Engineer: The target is a thioesterase from Pseudomonadota, with this sequence: MVFSFETNVLPEWIDYNGHMRDSYYGLVFSLAVDAFQDEVGFDAAYRKRTGCTIYLLEDHKFFLREVKEGTRIRIETRIIGCDHKRFHLHMQMFDGTALASVGEFMELHVCQHPQPHAMAMPEEILQKLLSSRLSEGEAAALPGQSRRLSL

The starting minibinder is: MILYRQRDYYAELENGKLVAKAIDNGIEEGEDGLIYPYSKPSDDPEMLKEFLRIFKKYHSFLIR

A model of the two together, with the target as the first chain:
Amino acid sequence: MVFSFETNVLPEWIDYNGHMRDSYYGLVFSLAVDAFQDEVGFDAAYRKRTGCTIYLLEDHKFFLREVKEGTRIRIETRIIGCDHKRFHLHMQMFDGTALASVGEFMELHVCQHPQPHAMAMPEEILQKLLSSRLSEGEAAALPGQSRRLSL
Amino acid sequence: MILYRQRDYYAELENGKLVAKAIDNGIEEGEDGLIYPYSKPSDDPEMLKEFLRIFKKYHSFLIR
């Protein structure tokens, strides 16, 4: 299954050459992860109700192409791995039809009380992630996979 | 101990040749128990080759 996120390229993201600054690639990916989390049930209401949240453990990003001023970014998110407490995202950033960046993100479900600790996610959310996860063959076809990202 | 890591892959021209590079940024805990940011080059030859392959396939203006 593919999760989609879109945003306009904002003027404050742009350097003198009309290209998005490298630091904002991470911001845009983070916004897309937030949208994904909201979609699957890790939203503000969940955090308030449970005291649990999602922590980013590690990411890898390929910087392939400049993102141009005046364009609209689309991010495609796919679940390539999931267990009881972690999920592994593959994300493609497009500037129009052009692949500008690829990222992989390893996320952990963390309950914050009495002190932050990893915890199994709710079964309903886990089943939604598992049902939306790519097959091993589908994941293997994706560009820019980390072969060493393993938790 | 490393607490969080991001690894960014990018391409540069060095002496007219395309070179793939990676940099790790993150947070680590020192022996004193305090938290420190870090930034250092990463040497992962397999991933650097894969990055360069994808860079050349999709969007290297240097191939043109």
């Amino acid at each position: 299954m593919v999760f989609s996120f879109e945003t306009n390229v904002l003027p404050e993201w742009i350097d003198y050459n009309g290209h998005m600054r490298d630091s904002y690639y991470g911001l845009v990916f983070s916004l897309a992860v937030d949208a994904f989390q909201d979609e699957v049930g890790f939203d503000a209401a969940y955090r308030k109700r449970t005291g649990c949240t999602i922590y980013l453990l590690e990411d890898h990003k390929f910087f392939l192409r400049e993102v141009k001023e005046g364009t609209r970014i689309r991010i495609e998110t796919r679940i390539i791995g999931c267990d009881h407490k972690r999920f592994h995202l593959h994300m493609q950033m497009f500037d129009g039809t052009a692949l500008a960046s690829v990222g992989e993100f390893m996320e952990l479900h963390v309950c914050q009380h009495p002190q932050p600790h990893a915890m199994a996610m709710p079964e309903e959310i886990l089943q939604k992630l598992l049902s939306s996860r790519l097959s091993e063959g589908e994941a293997a076809a994706l560009p820019g996979q980390s072969r060493r990202l393993s938790l | 101990m490393i607490l969080y890591r991001q690894r960014d892959y990018y391409a540069e021209l060095e002496n007219g040749k395309l070179v793939a590079k990676a940099i790790d940024n993150g947070i680590e805990e020192g022996e004193d128990g305090l938290i420190y940011p870090y930034s250092k080059p990463s040497d992962d030859p397999e991933m650097l080759k894969e990055f360069l392959r994808i860079f050349k396939k999709y969007h290297s203006f240097l191939i043109r």

Analyst: All structures and binding effects discussed here are computed predictions, not experimental measurements.

Engineer: The first trial makes the binder mutations P37Y and F61R. Neither Pro37, in the third strand, nor Phe61, in a loop, has a steady target contact. What happens?

Analyst: The pair is predicted to strengthen binding and is carried forward. Neither new residue settles against the target, but binder Tyr4, Asp8 and Phe51 gain packing on target Glu58, Lys61 and Phe63, respectively. The effect may be indirect, and neither mutation can be credited alone.

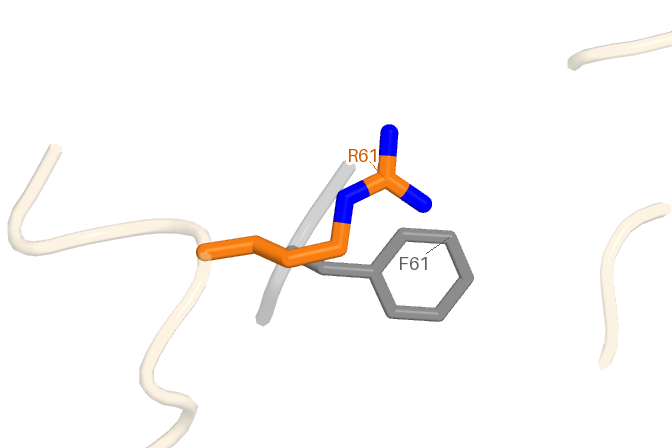
The F61R site, with the old side chain gray and the new one orange; target residues, blue in close-ups, are too distant to appear here. The close-ups each come from a single predicted structure, whose polar contacts are dashed; only those that persist from model to model count as bonds in the text.

Engineer: What about D8N with M47E? Binder Asp8, in the first strand, forms a salt bridge with target Lys61, touches Phe63 and lies near the like-charged Asp59. Met47, in the binder's helix, rests on target Phe62 and Ser146.

Analyst: This is expected to reduce affinity sharply. No reliable bound arrangement emerges. Losing a salt bridge while putting a charge beside an aromatic ring is a plausible cause.

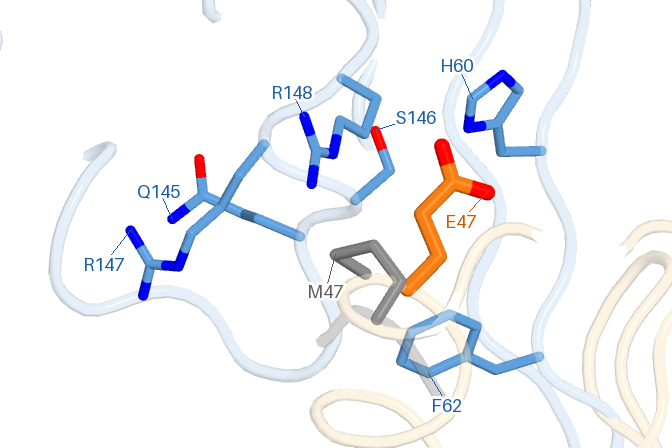
M47E laid onto the earlier design's pose, near target His60, Phe62, Ser146 and Arg148.

Engineer: Binder Phe51, also in the helix, lies against target Phe62, Phe63 and Leu64. How does F51L fare?

Analyst: It is predicted to weaken binding. Leucine retains only target Phe62, suggesting that the smaller side chain cannot span this hydrophobic patch as the ring does.

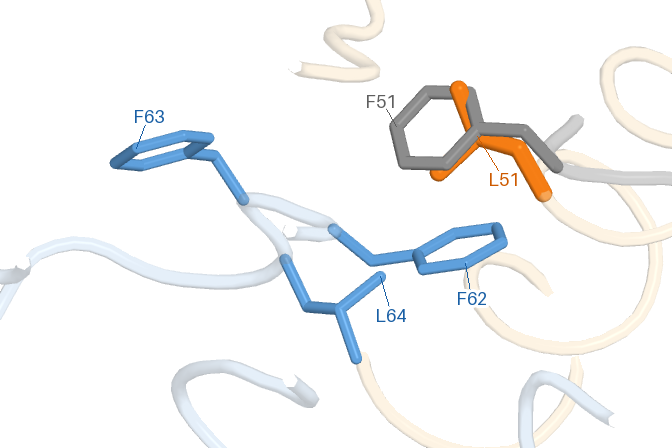
F51L beside target Phe62, Phe63 and Leu64.

Engineer: And F51K at that same position, together with Q6I? Binder Gln6, in the first strand, only grazes target Asp59 and Lys61.

Analyst: Binding is predicted to weaken greatly, and the binder cannot be placed with confidence. Burying a charged lysine in the hydrophobic patch is probably costly, though Q6I may contribute.

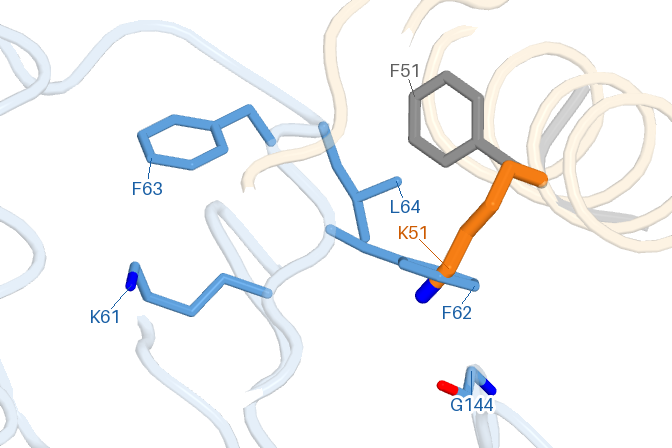
F51K laid onto the earlier design's pose, near target Phe62, Phe63 and Leu64.

Engineer: Next come Y9D and M47W. Binder Tyr9 pairs its backbone with target Lys61 and Phe63 and packs against Phe62, while binder Met47 meets target Phe62 and Ser146.

Analyst: Together they are expected to reduce affinity severely. With no dependable pose, I can only infer that aspartate removes aromatic packing and suits a strand poorly, while tryptophan may crowd the site.

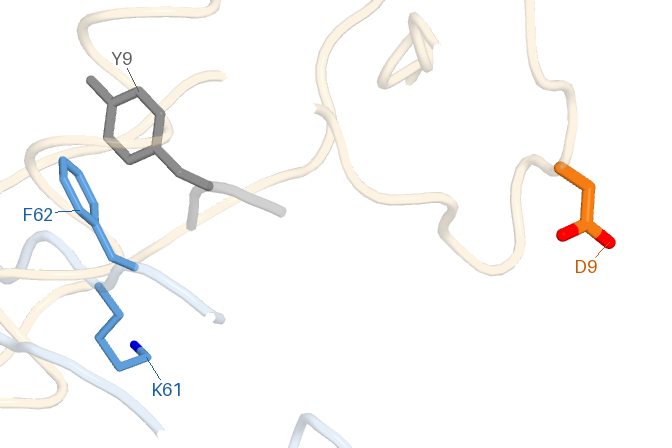
Y9D laid onto the earlier design's pose, with target Lys61 and Phe62.

Engineer: What does L3I do? Binder Leu3, in the first strand, just brushes target Leu57.

Analyst: It is expected to enhance affinity and joins the best design so far. Ile3 still hardly reaches target Leu57, but binder Arg61 and Leu62 gain backbone hydrogen bonds to target Leu64, and binder Ile54 meets target Pro143. Isoleucine branches at its beta carbon, which favors an extended backbone and may steady the strand.

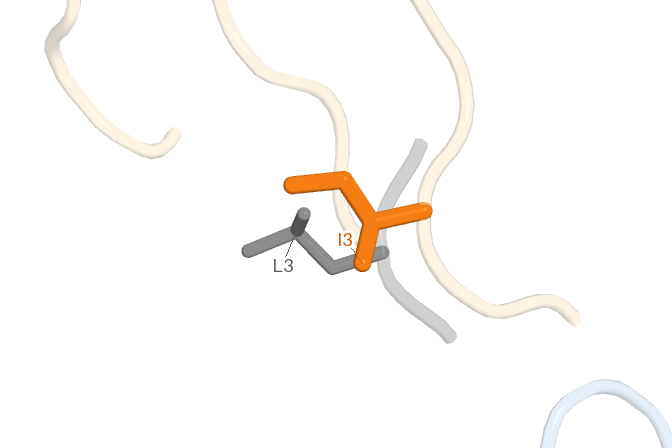
The L3I site, with no target residue close enough to draw.

Engineer: Along that strand, binder Arg7 makes backbone hydrogen bonds with target Asp59 and Lys61 and leans on His60. What about R7V?

Analyst: This mutation is predicted to strengthen binding, so it stays. Valine keeps the same contacts. Elsewhere, binder Glu50 and Tyr58 gain packing on target Phe62 and Pro143, respectively, although hydrogen bonds to target Leu64 and Arg65 are lost. A compact, beta-branched residue may support the strand pairing while fitting neatly beside the histidine.

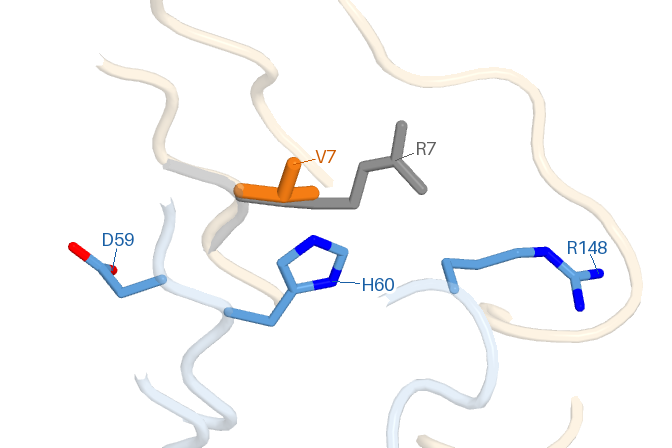
R7V with target Asp59, His60 and Arg148.

Engineer: How about N25S with P45E? Binder Asn25, in the second strand, and Pro45, in the helix, both lack lasting target contacts.

Analyst: Predicted affinity is essentially unchanged, and the pair is not kept. Neither new residue engages the target, and contacts elsewhere show both gains and losses.

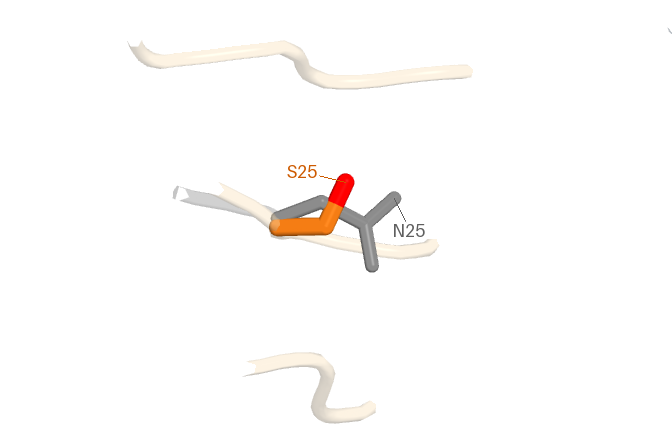
The N25S site, with no target residue near enough to show.

Engineer: And P45E alone, replacing that same proline?

Analyst: On its own it is expected to reduce affinity. Glu45 makes no steady contact, while binder Arg61 loses its hold on target Leu64 and Arg65. Proline may help set the start of the helix, and the comparison suggests that N25S offsets its loss.

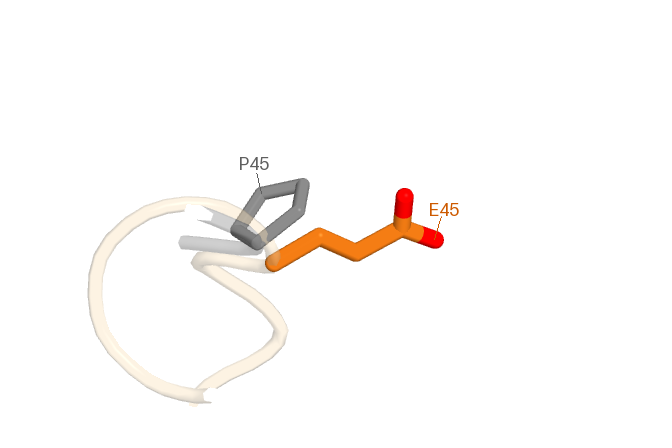
The P45E site, with no target residue within drawing range.

Engineer: Binder Leu62, in a loop, touches target Phe63, Leu64 and Arg65 and pairs its backbone with that leucine. What does L62Y bring?

Analyst: Binding is predicted to stay about the same, so leucine remains. Tyrosine preserves those contacts, adds a hydrogen bond to target Asp22 and reaches Glu66. The cost of stripping water from polar groups may cancel the gain.

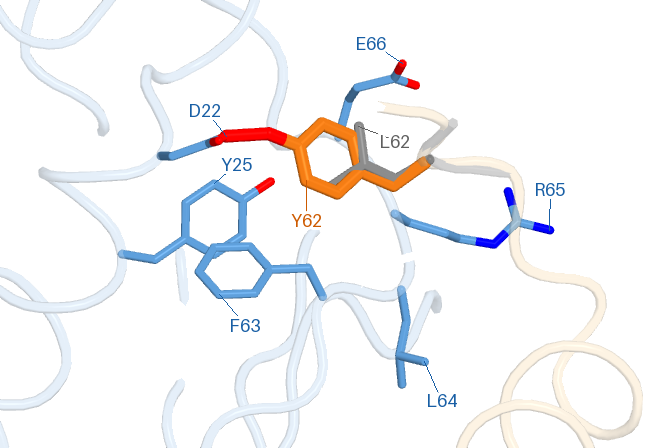
L62Y among target Asp22, Phe63, Leu64, Arg65 and Glu66.

Engineer: What if D24E accompanies N25S? Both positions are in the binder's second strand, without steady target contact.

Analyst: The combination is expected to enhance affinity, and both mutations enter the best design so far. Neither new residue engages the target, though binder Ile54 gains packing on target Gly144. The contacts do little to explain this result.

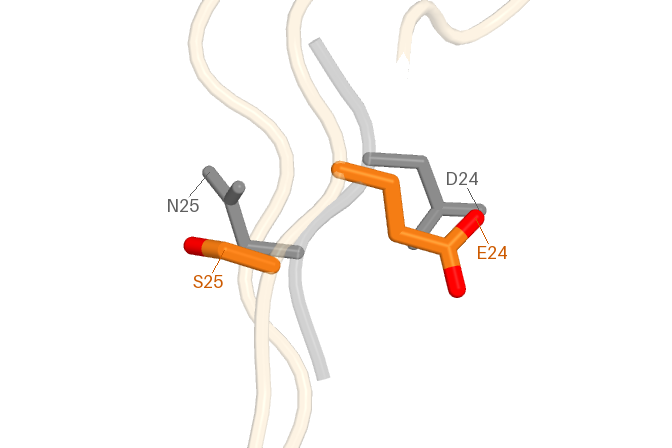
D24E and N25S, with no target residue close enough to draw.

Engineer: Now Y4R with F51I. Binder Tyr4 lies along target Leu56, Leu57 and Glu58 and hydrogen-bonds to Asp59. Binder Phe51 at this point touches target Phe62 and Leu64.

Analyst: These are predicted to weaken binding substantially. Arg4 forms a salt bridge with target Asp59 but packs only against Leu56, and binder Ile51 reaches only target Phe62. The new charge pair apparently cannot make up for the packing of the aromatic rings.

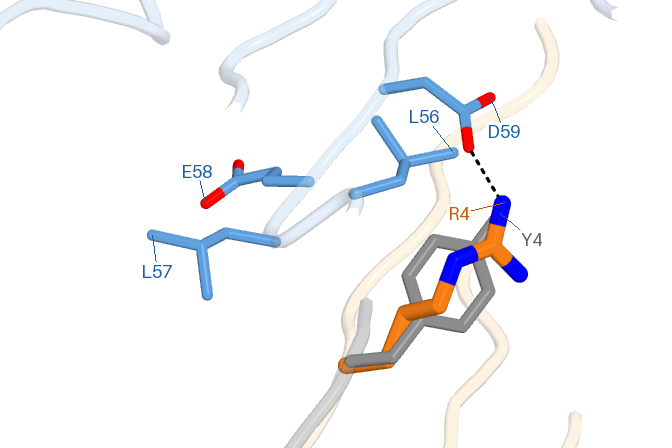
Y4R beside target Leu56, Leu57, Glu58 and Asp59.

Engineer: Binder Val7 pairs with the backbone of target Asp59 and Lys61 and touches His60. How does V7L compare?

Analyst: It is expected to reduce affinity greatly. Leucine keeps those contacts, so they do not explain the drop, but binder Glu50 and Ser60 lose packing on target Phe62 and Leu64, respectively. A longer side chain without beta branching may shift how the binder sits.

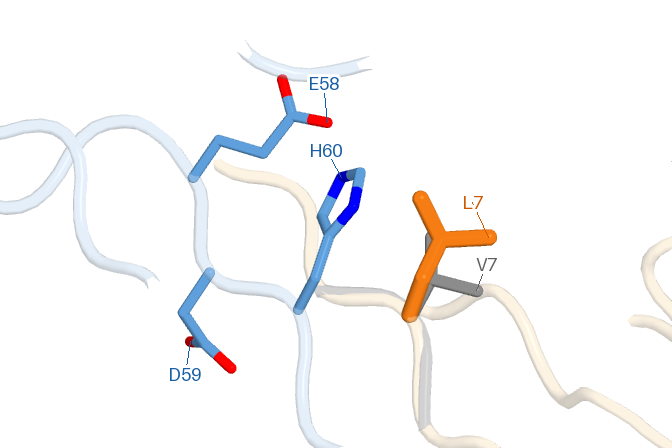
V7L with target Glu58, Asp59 and His60.

Engineer: What about R5K and E46H? Binder Arg5 pairs its backbone with target Leu57 and Asp59 and packs against Glu58, forming a salt bridge. Glu46, in the binder's helix, forms another with target Arg148.

Analyst: Binding is predicted to weaken. Lys5 preserves the arginine's contacts, whereas His46 has no steady partner. The lost salt bridge is a likely cause, though this trial does not separate the mutations.

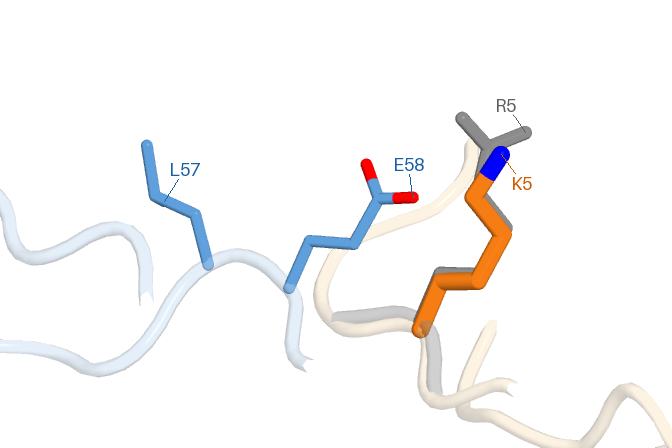
R5K next to target Leu57 and Glu58.

Engineer: Then Y9A with R61H. Binder Tyr9 sits on target Phe62 and bonds to the backbone on either side. Binder Arg61 pairs with the backbone of target Leu64 and touches Arg65 despite their like charges.

Analyst: This pair is expected to reduce affinity markedly. Ala9 keeps the backbone bonds and still touches target Phe62, but offers much less surface, and binder His61 has no stable contact. Those losses probably outweigh any relief from charge repulsion.

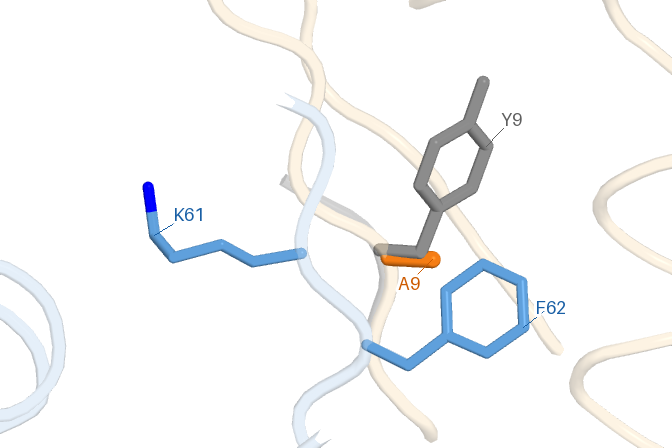
Y9A beside target Lys61 and Phe62.

Engineer: What does V7Y do, replacing the strand valine that rests on target His60?

Analyst: It is predicted to weaken binding by a wide margin. Tyrosine keeps the valine's contacts and adds target Glu58, but binder Asp8 loses packing on target Lys61, and binder Glu46 loses its salt bridge. Along with arginine and leucine, this suggests that larger side chains fit poorly here.

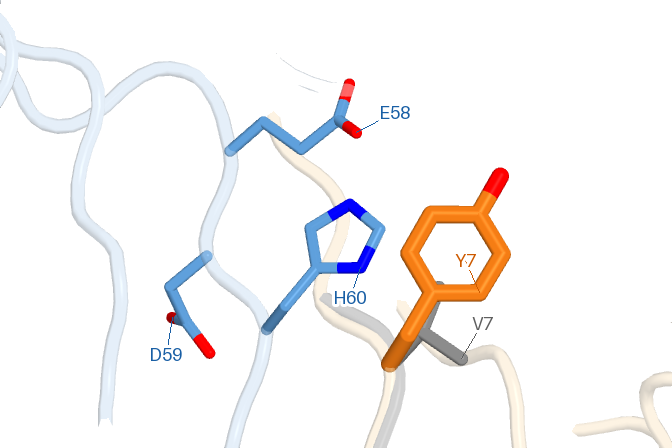
V7Y with target Glu58, Asp59 and His60.

Engineer: How about Y10I with F51M? Tyr10, in the binder's first strand, only skims target Phe63, while binder Phe51 covers target Phe62 and Leu64.

Analyst: The two are expected to reduce affinity steeply. Ile10 now packs against target Phe63 and binder Met51 keeps both partners, yet the salt bridge from binder Glu46 to target Arg148 disappears, among other contacts. Flexible methionine may fill the patch less well than a rigid ring, but Y10I could share the blame.

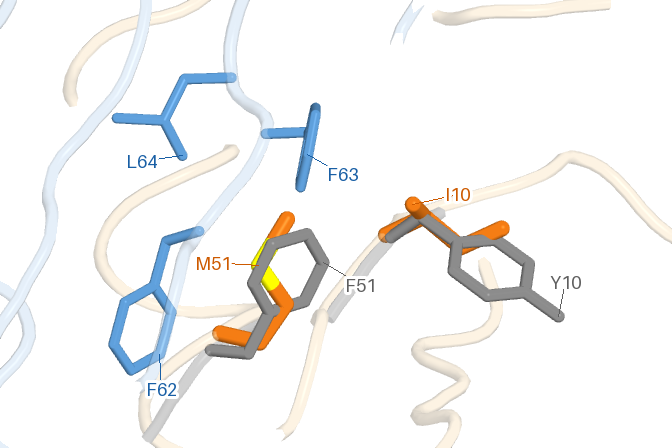
F51M and Y10I near target Phe62, Phe63 and Leu64.

Engineer: And D8N with S60R? Binder Asp8 has its salt bridge to target Lys61 and touches Phe63. Ser60, in a binder loop, contacts target Leu64.

Analyst: They are predicted to weaken binding. Asn8 keeps the packing but trades the salt bridge for a hydrogen bond, while binder Arg60 leaves target Leu64 and scarcely meets Arg65. Either the lost charge pair or the added positive charge near that target arginine could be responsible.

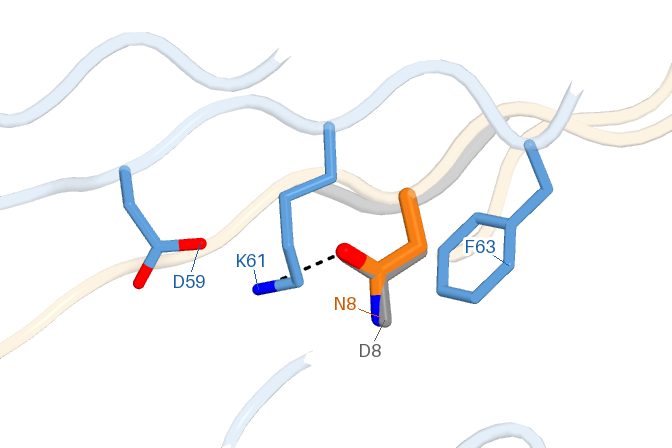
D8N with target Asp59, Lys61 and Phe63.

Engineer: What about D8A at that same aspartate, with I54R? Ile54, in the binder's helix, nestles among target Phe62, Leu64, Pro143 and Gly144.

Analyst: This is expected to reduce affinity heavily. Ala8 retains only target Phe63. Binder Arg54 touches target Gly144 and hydrogen-bonds to the backbone of Gln145, but gives up the hydrophobic partners. The lost packing and salt bridge probably both matter.

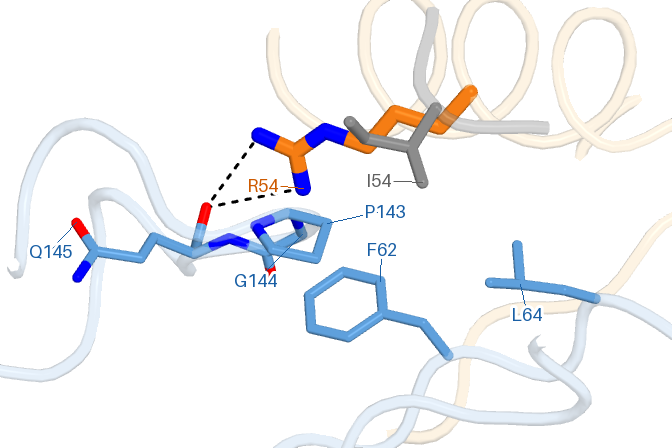
I54R among target Phe62, Leu64, Pro143, Gly144 and Gln145.

Engineer: Which design is best overall?

Analyst: The one carrying L3I, R7V, D24E, N25S, P37Y and F61R, which together are predicted to strengthen binding greatly over the start. Its sequence is: MIIYRQVDYYAELENGKLVAKAIESGIEEGEDGLIYYYSKPSDDPEMLKEFLRIFKKYHSRLIR

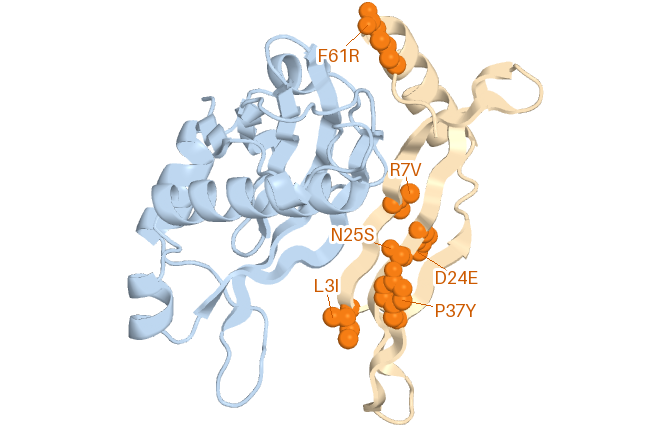
The final complex, with the target pale blue, the binder pale orange and side chains that differ from the start as orange spheres.

Engineer: So what does this target want from a binder?

Analyst: The predictions favor a strand whose backbone, at binder positions 5, 7 and 9, pairs with target Leu57 through Phe63. Along it they prefer beta-branched Ile3 and compact Val7. Paired mutations also point, less directly, to aromatic Tyr4 and Tyr9 and to an acidic Asp8 facing target Lys61.

They also favor hydrophobic cover for target Phe62 and Leu64 from binder Met47, Phe51 and Ile54, with phenylalanine preferred at 51. At the edges, acidic binder Asp44 and Glu46 meet target Arg148, and the backbone of binder Arg61 and Leu62 holds target Leu64.

The predictions argue against bulk at binder position 7, charges in the hydrophobic patch, replacing binder Pro45 with glutamate alone, and giving up broad packing for a new polar contact.